Tuning a nanobody against a DUF995 protein

The surface this nanobody covered on its target, a DUF995 domain-containing protein from Rhodobacterales, was a set of beta strands and their adjoining loops. Tryptophans, tyrosines and phenylalanines lay among charged and polar side chains. All structures and binding changes described here were computed, and none was measured.

Target sequence: MRTLAVVTLCLCTGMARAEAPLSAEAFDALTLGRTMTWAEFGQVYGVEQYLPDRRVRWTVLGDDCKTGHWYAEGPAICFLYDDRLDPVCWEITQSGTGLLARHTASPPDAAPVVIVETSEPMACFGPEVGA

Starting nanobody: EVQLVESGGGLVQPGGSLTLSCAASGFTFSRYTMAWYRQAPGKKRELVAGILFFGNTYYMDSVKGRFTISRDNAKNSVYLQMNSLRAEDTAVYYCAAHLLSPYERESYWGQGTLVTVSS

Here is the predicted structure of the unmutated complex.
Amino acid sequence: MRTLAVVTLCLCTGMARAEAPLSAEAFDALTLGRTMTWAEFGQVYGVEQYLPDRRVRWTVLGDDCKTGHWYAEGPAICFLYDDRLDPVCWEITQSGTGLLARHTASPPDAAPVVIVETSEPMACFGPEVGA
Amino acid sequence: EVQLVESGGGLVQPGGSLTLSCAASGFTFSRYTMAWYRQAPGKKRELVAGILFFGNTYYMDSVKGRFTISRDNAKNSVYLQMNSLRAEDTAVYYCAAHLLSPYERESYWGQGTLVTVSS
Repeated sequence: MRTLAVVTLCLCTGMARAEAPLSAEAFDALTLGRTMTWAEFGQVYGVEQYLPDRRVRWTVLGDDCKTGHWYAEGPAICFLYDDRLDPVCWEITQSGTGLLARHTASPPDAAPVVIVETSEPMACFGPEVGA
Repeated sequence: EVQLVESGGGLVQPGGSLTLSCAASGFTFSRYTMAWYRQAPGKKRELVAGILFFGNTYYMDSVKGRFTISRDNAKNSVYLQMNSLRAEDTAVYYCAAHLLSPYERESYWGQGTLVTVSS
């Protein structure tokens, strides 16, 4: 009688905890060319578009569009918009079909921001941004 | 100068009710998410309830159905109605205001008001 030994790599079964923050490359792969909603408490409050060369556009409820870029700093994805002096940095993880973002200075138990792709065109009420 | 001033805390018996208020000044209140946090002795601060500038609300599981958050943009105020209070609701309650986006971050905290639920 021959026993088939199944070697199971149980890497992820004991890892039912929150996923690790995304690397720059992983974040770029998940976002590039997409328009993503940002939601708090189940309510969308803004939309961000992810462009080549790690550039971004942002708007709140049809306000003027802002432009900027993102970069990685350690475990964080940081956004620095062109008319801002200070970046806003987030630890971002993948969850289901979307992303969860926690600001690096938020209280540990704060609800995360939920980031989900949308097919709706981004509406901007400012100068056109060319490539 | 931003100010968040909580009031309405006190001593109440189990099963009782309290209304917490938070008066805000120094910022455009109607654009901010408002929230109540609490910190019990020896415990980490935890999010109790939140209300977006659109009016959508959030509650932690243990307070759902007992607590109601509301806001009055004309009075620059946020409220927490607490009903069916339990001993485990004893904590210092903090009002918080925030904007959290990739473009900008603002966050402000009040000094807290003590709620004690004791028989």

Residues are numbered sequentially along each chain, not by an antibody scheme. The nanobody's CDR1 and CDR2 loops sat around target Glu40, Phe41 and Gln43, while CDR3 reached across to Trp58, Tyr81 and His103. Each step was compared with the parent, meaning the best design up to that point.

Step 1. L100F/S101N changed neighbours in CDR3: Leu100, whose backbone hydrogen-bonded to target Tyr45, and Ser101, which rested on target Trp58. The pair was predicted to be neutral, and the parent stayed. Those contacts survived, while Phe100 also met target Glu40 and Asn101 reached Tyr45. There was apparently room for larger side chains, but no net reward.

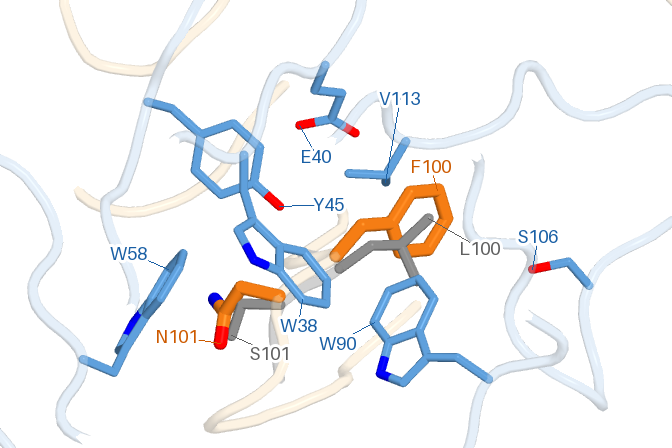
L100F/S101N near target Glu40, Tyr45 and Trp58, with old side chains in gray, new ones in orange and target residues in blue. Only one of the repeated predictions is pictured each time, with dashes for its possible hydrogen bonds; the text follows the consensus of the predictions, so the two can differ.

Step 2. R105A trimmed a CDR3 arginine that lay against target His103 and hydrogen-bonded to it. The mutation was predicted to be strongly beneficial and was carried forward. Ala105 lost the hydrogen bond but touched both His103 and Val88 of the target, and the backbone of binder Arg45 bonded to target Asp109. A small nonpolar group probably suited this spot better than a long, charged one that is costly to withdraw from water.

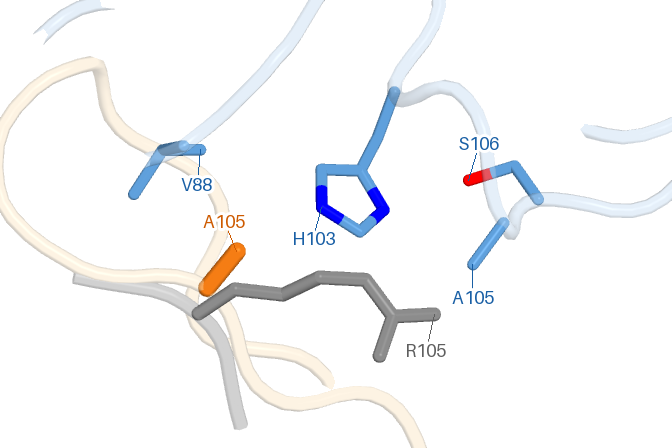
R105A beside target Val88, His103, Ala105 and Ser106.

Step 3. L100K/Y103Q replaced Leu100, now touching target His103 as well as Tyr45, and CDR3 Tyr103, which lay among target Trp58, Lys66, Tyr81, Asp83 and Arg84. This combination was predicted to be deleterious and was dropped. Lys100 formed a salt bridge with target Glu40, but binder His98 lost its hydrogen bond to that residue. Gln103 kept most of the tyrosine's partners. Competition for Glu40, loss of the aromatic ring, or both may have been responsible.

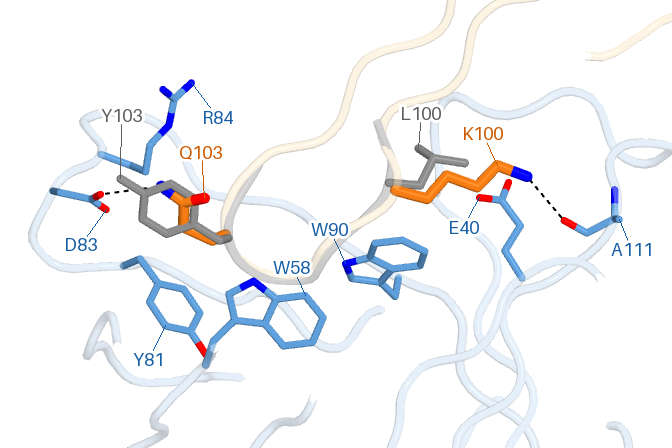
L100K/Y103Q among target Glu40, Trp58, Tyr81, Asp83 and Arg84.

Step 4. F54L/S107F altered CDR2 Phe54, which leaned on target Tyr45 and Leu61, and CDR3 Ser107, which had no lasting contact. Predicted to be beneficial, this variant became the parent. Leu54 settled against target Gln43 and Tyr45, and Phe107 covered target His103, Ala105 and Ser106. The added aromatic packing was a plausible source of the gain, although neither mutation was tried alone.

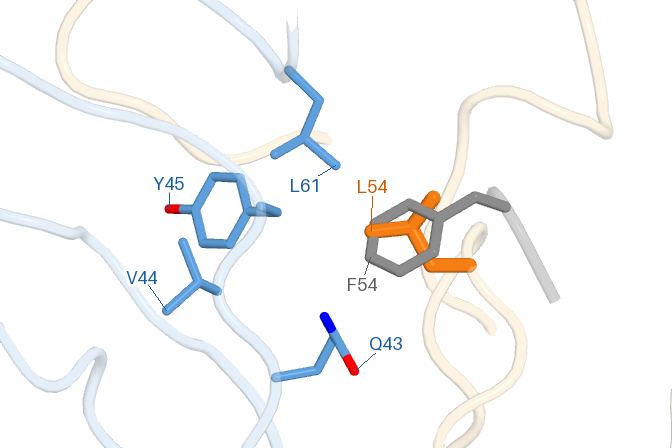
F54L next to target Gln43, Val44, Tyr45 and Leu61.

Step 5. Y58K exchanged the CDR2 tyrosine resting on target Phe41 for lysine. The swap was predicted to be deleterious, so tyrosine remained. Lys58 still met Phe41 and also reached target Ala111, but a flexible, charged chain was probably a poorer partner for a phenyl ring than another aromatic ring had been.

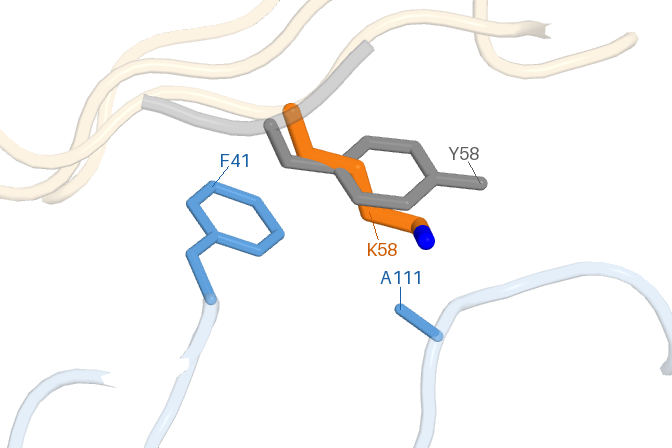
Y58K alongside target Phe41 and Ala111.

Step 6. T33R/P102Y changed CDR1 Thr33, which hydrogen-bonded to target Glu40 and touched Phe41, and CDR3 Pro102, which nestled among target Trp38, Glu48, Trp58 and Phe79. The result was predicted to be strongly deleterious and was discarded. The variant could not be placed reliably on the target, leaving its contacts unknown. Both replacements were much larger than the originals, so either might have crowded the interface.

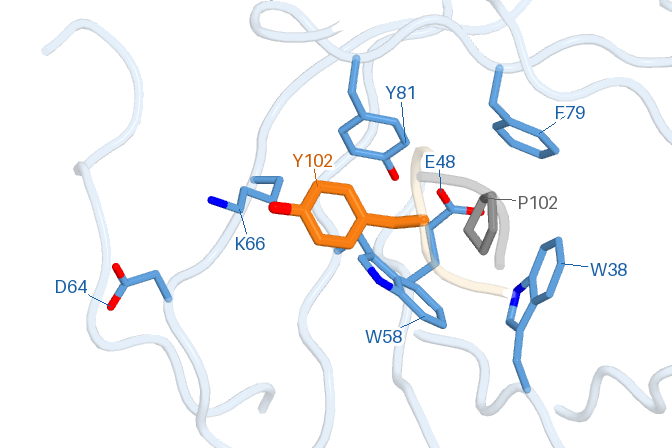
P102Y, overlaid on the parent's pose, among target Trp38, Glu48, Trp58 and Phe79.

Step 7. L100V shortened the leucine that by now touched target Trp90 and His103 while its backbone bonded to Tyr45. This was predicted to be deleterious, and leucine was retained. Val100 held on to Tyr45 and Trp90 but no longer reached His103. Shorter reach, or branching close to the backbone, may have spoiled the fit.

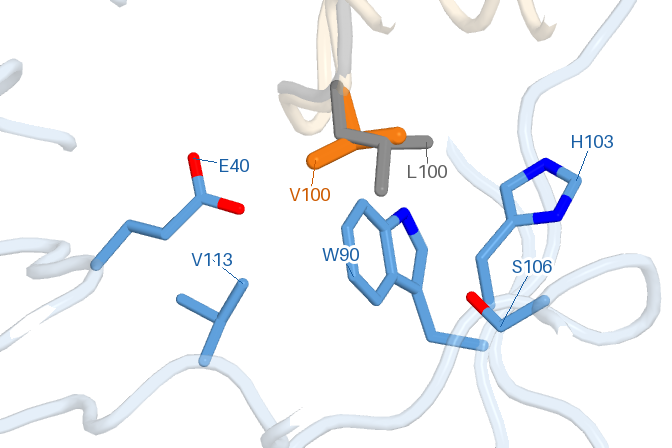
L100V near target Glu40, Trp90 and His103.

Step 8. L100P/S101T replaced the same leucine along with Ser101, the neighbour of target Trp58. Together they were predicted to be strongly deleterious, and neither was kept. Pro100 preserved the backbone bond but traded target Trp90 and His103 for Glu40 and Tyr45, while Thr101 touched Tyr45 and Trp58. Lost leucine packing or a constrained loop could explain the cost, though threonine's share was unresolved.

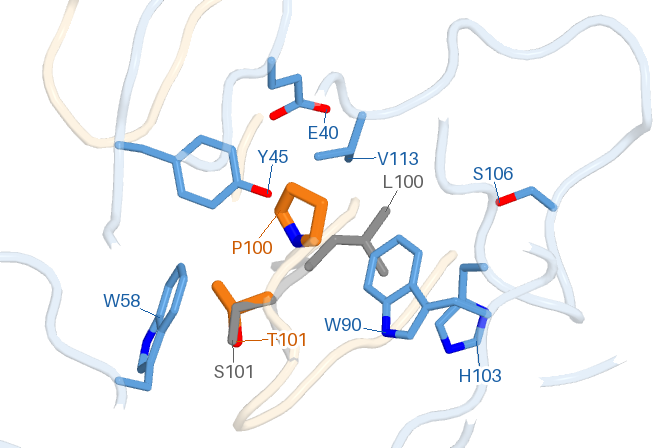
L100P/S101T with target Glu40, Tyr45, Trp58, Trp90 and His103.

Step 9. Y58L/H98R changed Tyr58, on target Phe41, and CDR3 His98, which touched and hydrogen-bonded to target Glu40. The pair was predicted to be deleterious and was set aside. Leu58 still met Phe41, and Arg98 made a salt bridge with Glu40 and a hydrogen bond to the backbone of target Ala111. Meanwhile, binder Phe107 shifted from target His103 and Ser106 to Pro107. That shift, or the missing ring at position 58, may have outweighed the new bonds.

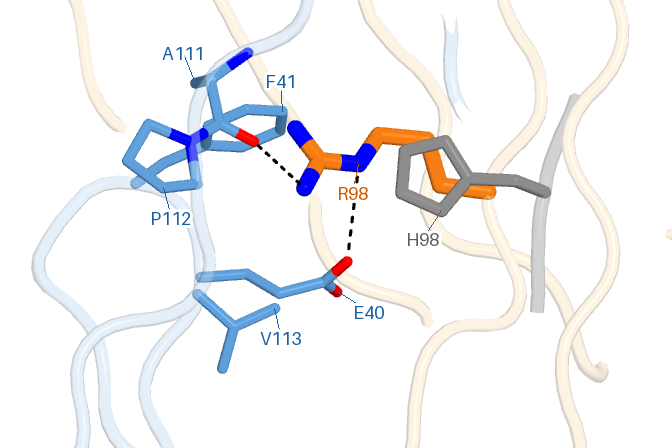
H98R beside target Glu40, Phe41 and Ala111.

Step 10. Y103N put asparagine in place of the tyrosine that spanned target Trp58, Lys66, Tyr81 and Arg84 and hydrogen-bonded to Asp83. It was predicted to be deleterious, leaving the parent unchanged. Asn103 hydrogen-bonded to Trp58 and kept Tyr81 and a backbone bond to Arg84, but lost Lys66 and Asp83. It seemed too short to fill the site.

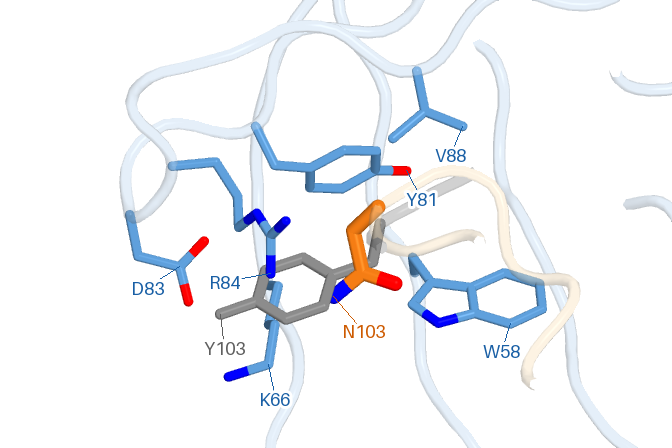
Y103N among target Trp58, Lys66, Tyr81, Asp83 and Arg84.

Step 11. Y103R substituted arginine for that tyrosine, within the same cluster of target residues. The exchange was predicted to be neutral and was not adopted. Arg103 retained the broad packing and formed a salt bridge with target Asp83, but came close to the positive charge of target Arg84. Its length probably stood in for the ring, while attraction and repulsion may have roughly cancelled.

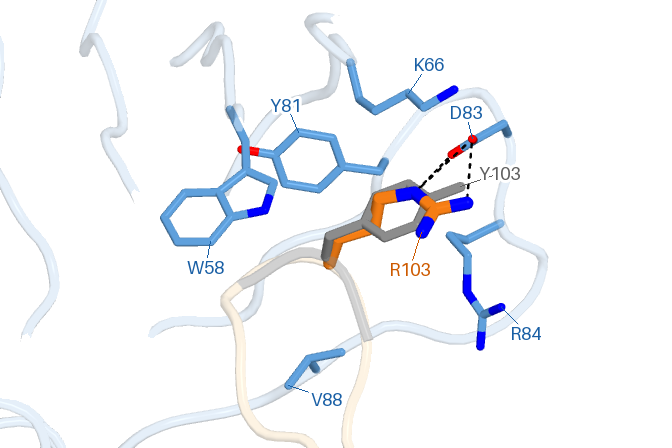
Y103R surrounded by target Trp58, Lys66, Tyr81, Asp83 and Arg84.

Step 12. N56S/E104Y changed CDR2 Asn56, which touched target Gln43 and bonded to the backbone of Phe41, and CDR3 Glu104, which only grazed target Arg84 and Val88. The predicted effect was neutral, so the parent stood. Ser56 hydrogen-bonded to Gln43 through both backbone and side chain, and Tyr104 lay against Arg84. These contacts may simply have compensated for the lost bond to Phe41.

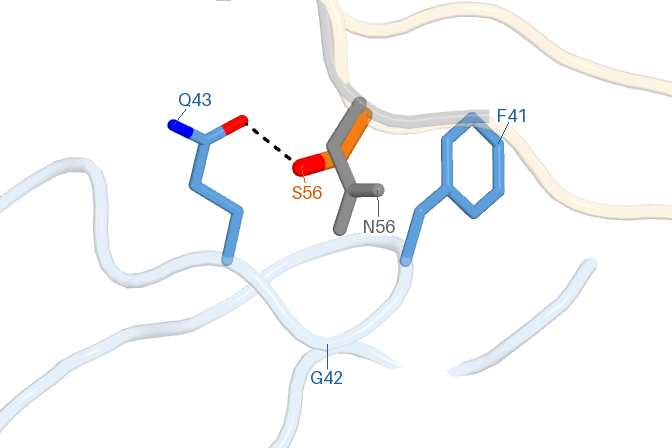
N56S next to target Phe41, Gly42 and Gln43.

Step 13. N56G removed the side chain with which Asn56 had engaged target Phe41 and Gln43. This mutation was predicted to be beneficial and joined the parent. The backbones of Gly56 and binder Leu54 both hydrogen-bonded to Gln43, and framework residues Tyr37 and Arg45 met target Asp109 and Pro107, respectively. Glycine permits backbone shapes that serine and asparagine adopt less easily, which perhaps let CDR2 seat itself better.

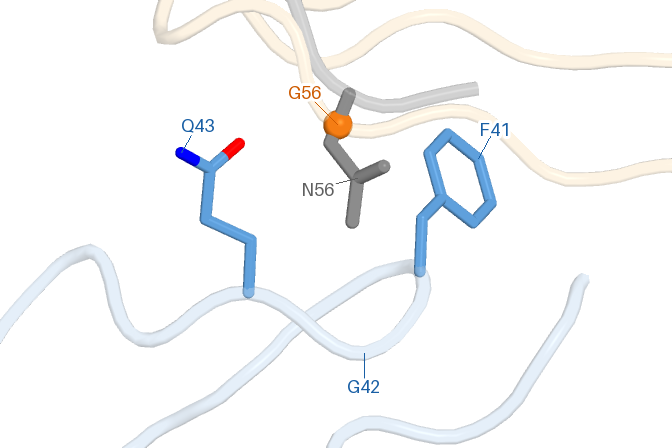
N56G next to target Phe41, Gly42 and Gln43.

Step 14. F107Y added a hydroxyl to the binder ring lying on target His103 and Ser106. The addition was predicted to be neutral, and phenylalanine stayed. Tyr107 kept both contacts, hydrogen-bonded to His103 and touched target Pro107, which binder Arg45 released. The shared ring likely did most of the work, with the new bond offering little over a bond to water.

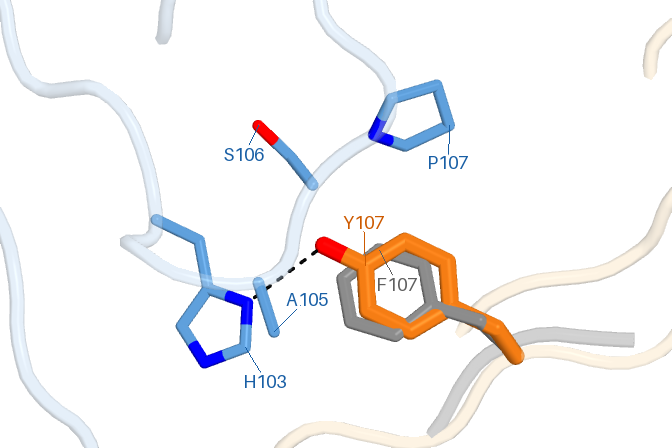
F107Y against target His103, Ala105, Ser106 and Pro107.

Step 15. F53L/S101M replaced CDR2 Phe53, which sat on target Tyr45 and Val60, and Ser101, beside target Trp58. The variant was predicted to be strongly deleterious and went no further. Met101 touched Tyr45 and Trp58, but Leu53 found no stable partner, and binder Leu54 lost its backbone bond to target Gln43. Losing the ring may have loosened CDR2, although crowding by methionine could also have contributed.

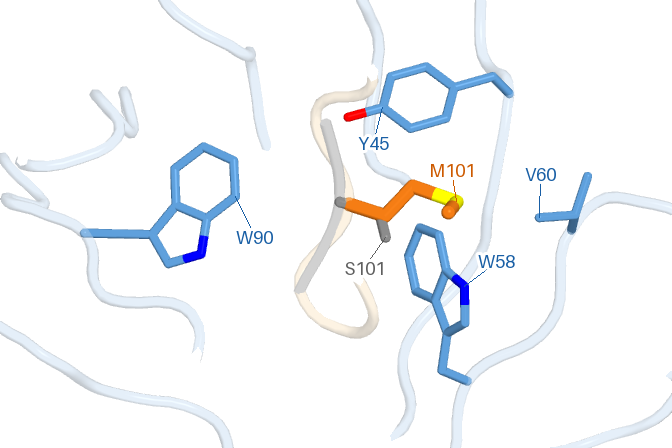
S101M near target Tyr45, Trp58, Val60 and Trp90.

Step 16. I51K/P102H changed CDR2 Ile51, at the fringe of target Phe41, and Pro102, in its pocket of target Trp38, Glu48, Trp58 and Phe79. Predicted to be strongly deleterious, the pair was rejected. Lys51 remained marginal. His102 added packing with target Tyr81 and Trp90 and hydrogen bonds to Glu48 and Tyr81, while binder Tyr103 lost Trp58. The contacts alone did not explain so large a penalty. Burying a polar ring, or disturbing the nanobody's own fold with lysine, might have caused it.

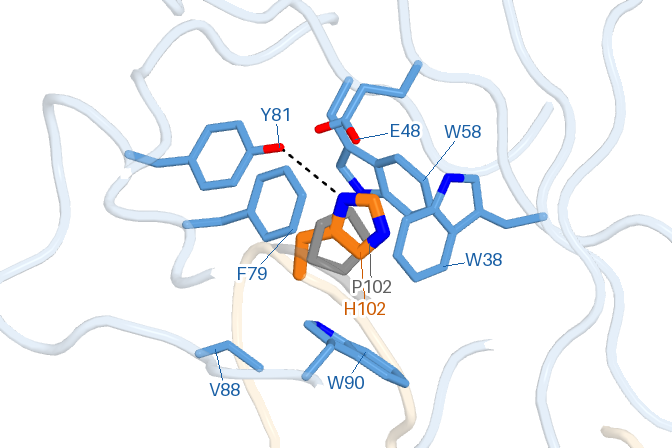
P102H among target Trp38, Glu48, Trp58, Phe79, Tyr81 and Trp90.

Step 17. F107P put proline in place of the ring covering target His103 and Ser106. This was predicted to be strongly deleterious and was not retained. The proline made no persistent contact, and binder Tyr37, Arg45 and His98 lost packing against the target. Beyond removing the ring, it probably distorted the base of CDR3.

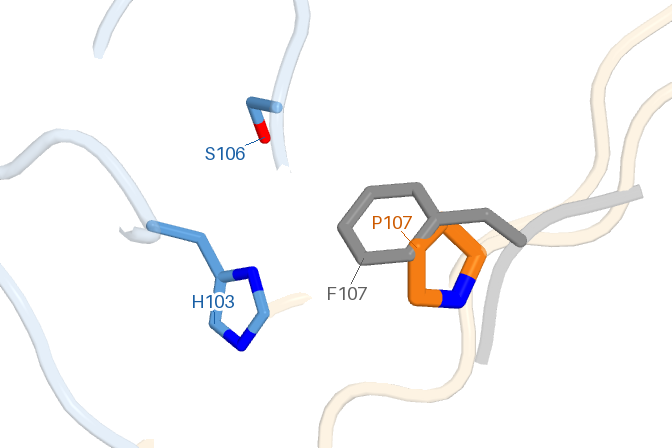
F107P beside target His103 and Ser106.

The best design overall was the variant from step 13, which carried F54L/N56G/R105A/S107F. It had a confidently modelled interface and was predicted to bind far better than the starting nanobody.

Final nanobody: EVQLVESGGGLVQPGGSLTLSCAASGFTFSRYTMAWYRQAPGKKRELVAGILFLGGTYYMDSVKGRFTISRDNAKNSVYLQMNSLRAEDTAVYYCAAHLLSPYEAEFYWGQGTLVTVSS

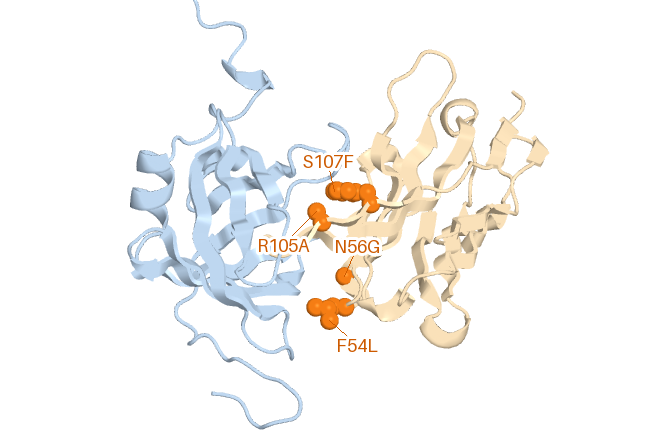
The whole final complex, with the target in pale blue, the binder in pale orange and side chains that differ from the start as orange spheres.

Taken together, the predictions favored a binder whose CDR3 fitted closely against the target's aromatic residues. That meant compact Pro102 in the pocket around target Trp38, Trp58 and Phe79, and a hydrophobic residue with at least leucine's reach at position 100. Binder position 103 called for a long side chain, tyrosine or arginine, able to pack broadly and bond to target Asp83. Around target His103, the preference was for small, nonpolar alanine at binder position 105 and an aromatic ring at 107.

In CDR2, the favored arrangement was glycine at 56, with backbone bonds to target Gln43, and a ring at 58 against target Phe41. The best design also had Leu54 and kept Phe53 on target Tyr45 and Val60, with Thr33 and His98 bonding to target Glu40, though these positions, like 102, were only changed in pairs. The predictions argued against proline at binder position 107 and probably 100, shorter side chains at 100 or 103, and, more tentatively, added bulk at 33 or 102. Extra hydrogen bonds and salt bridges brought no predicted gain when they came at the expense of existing packing.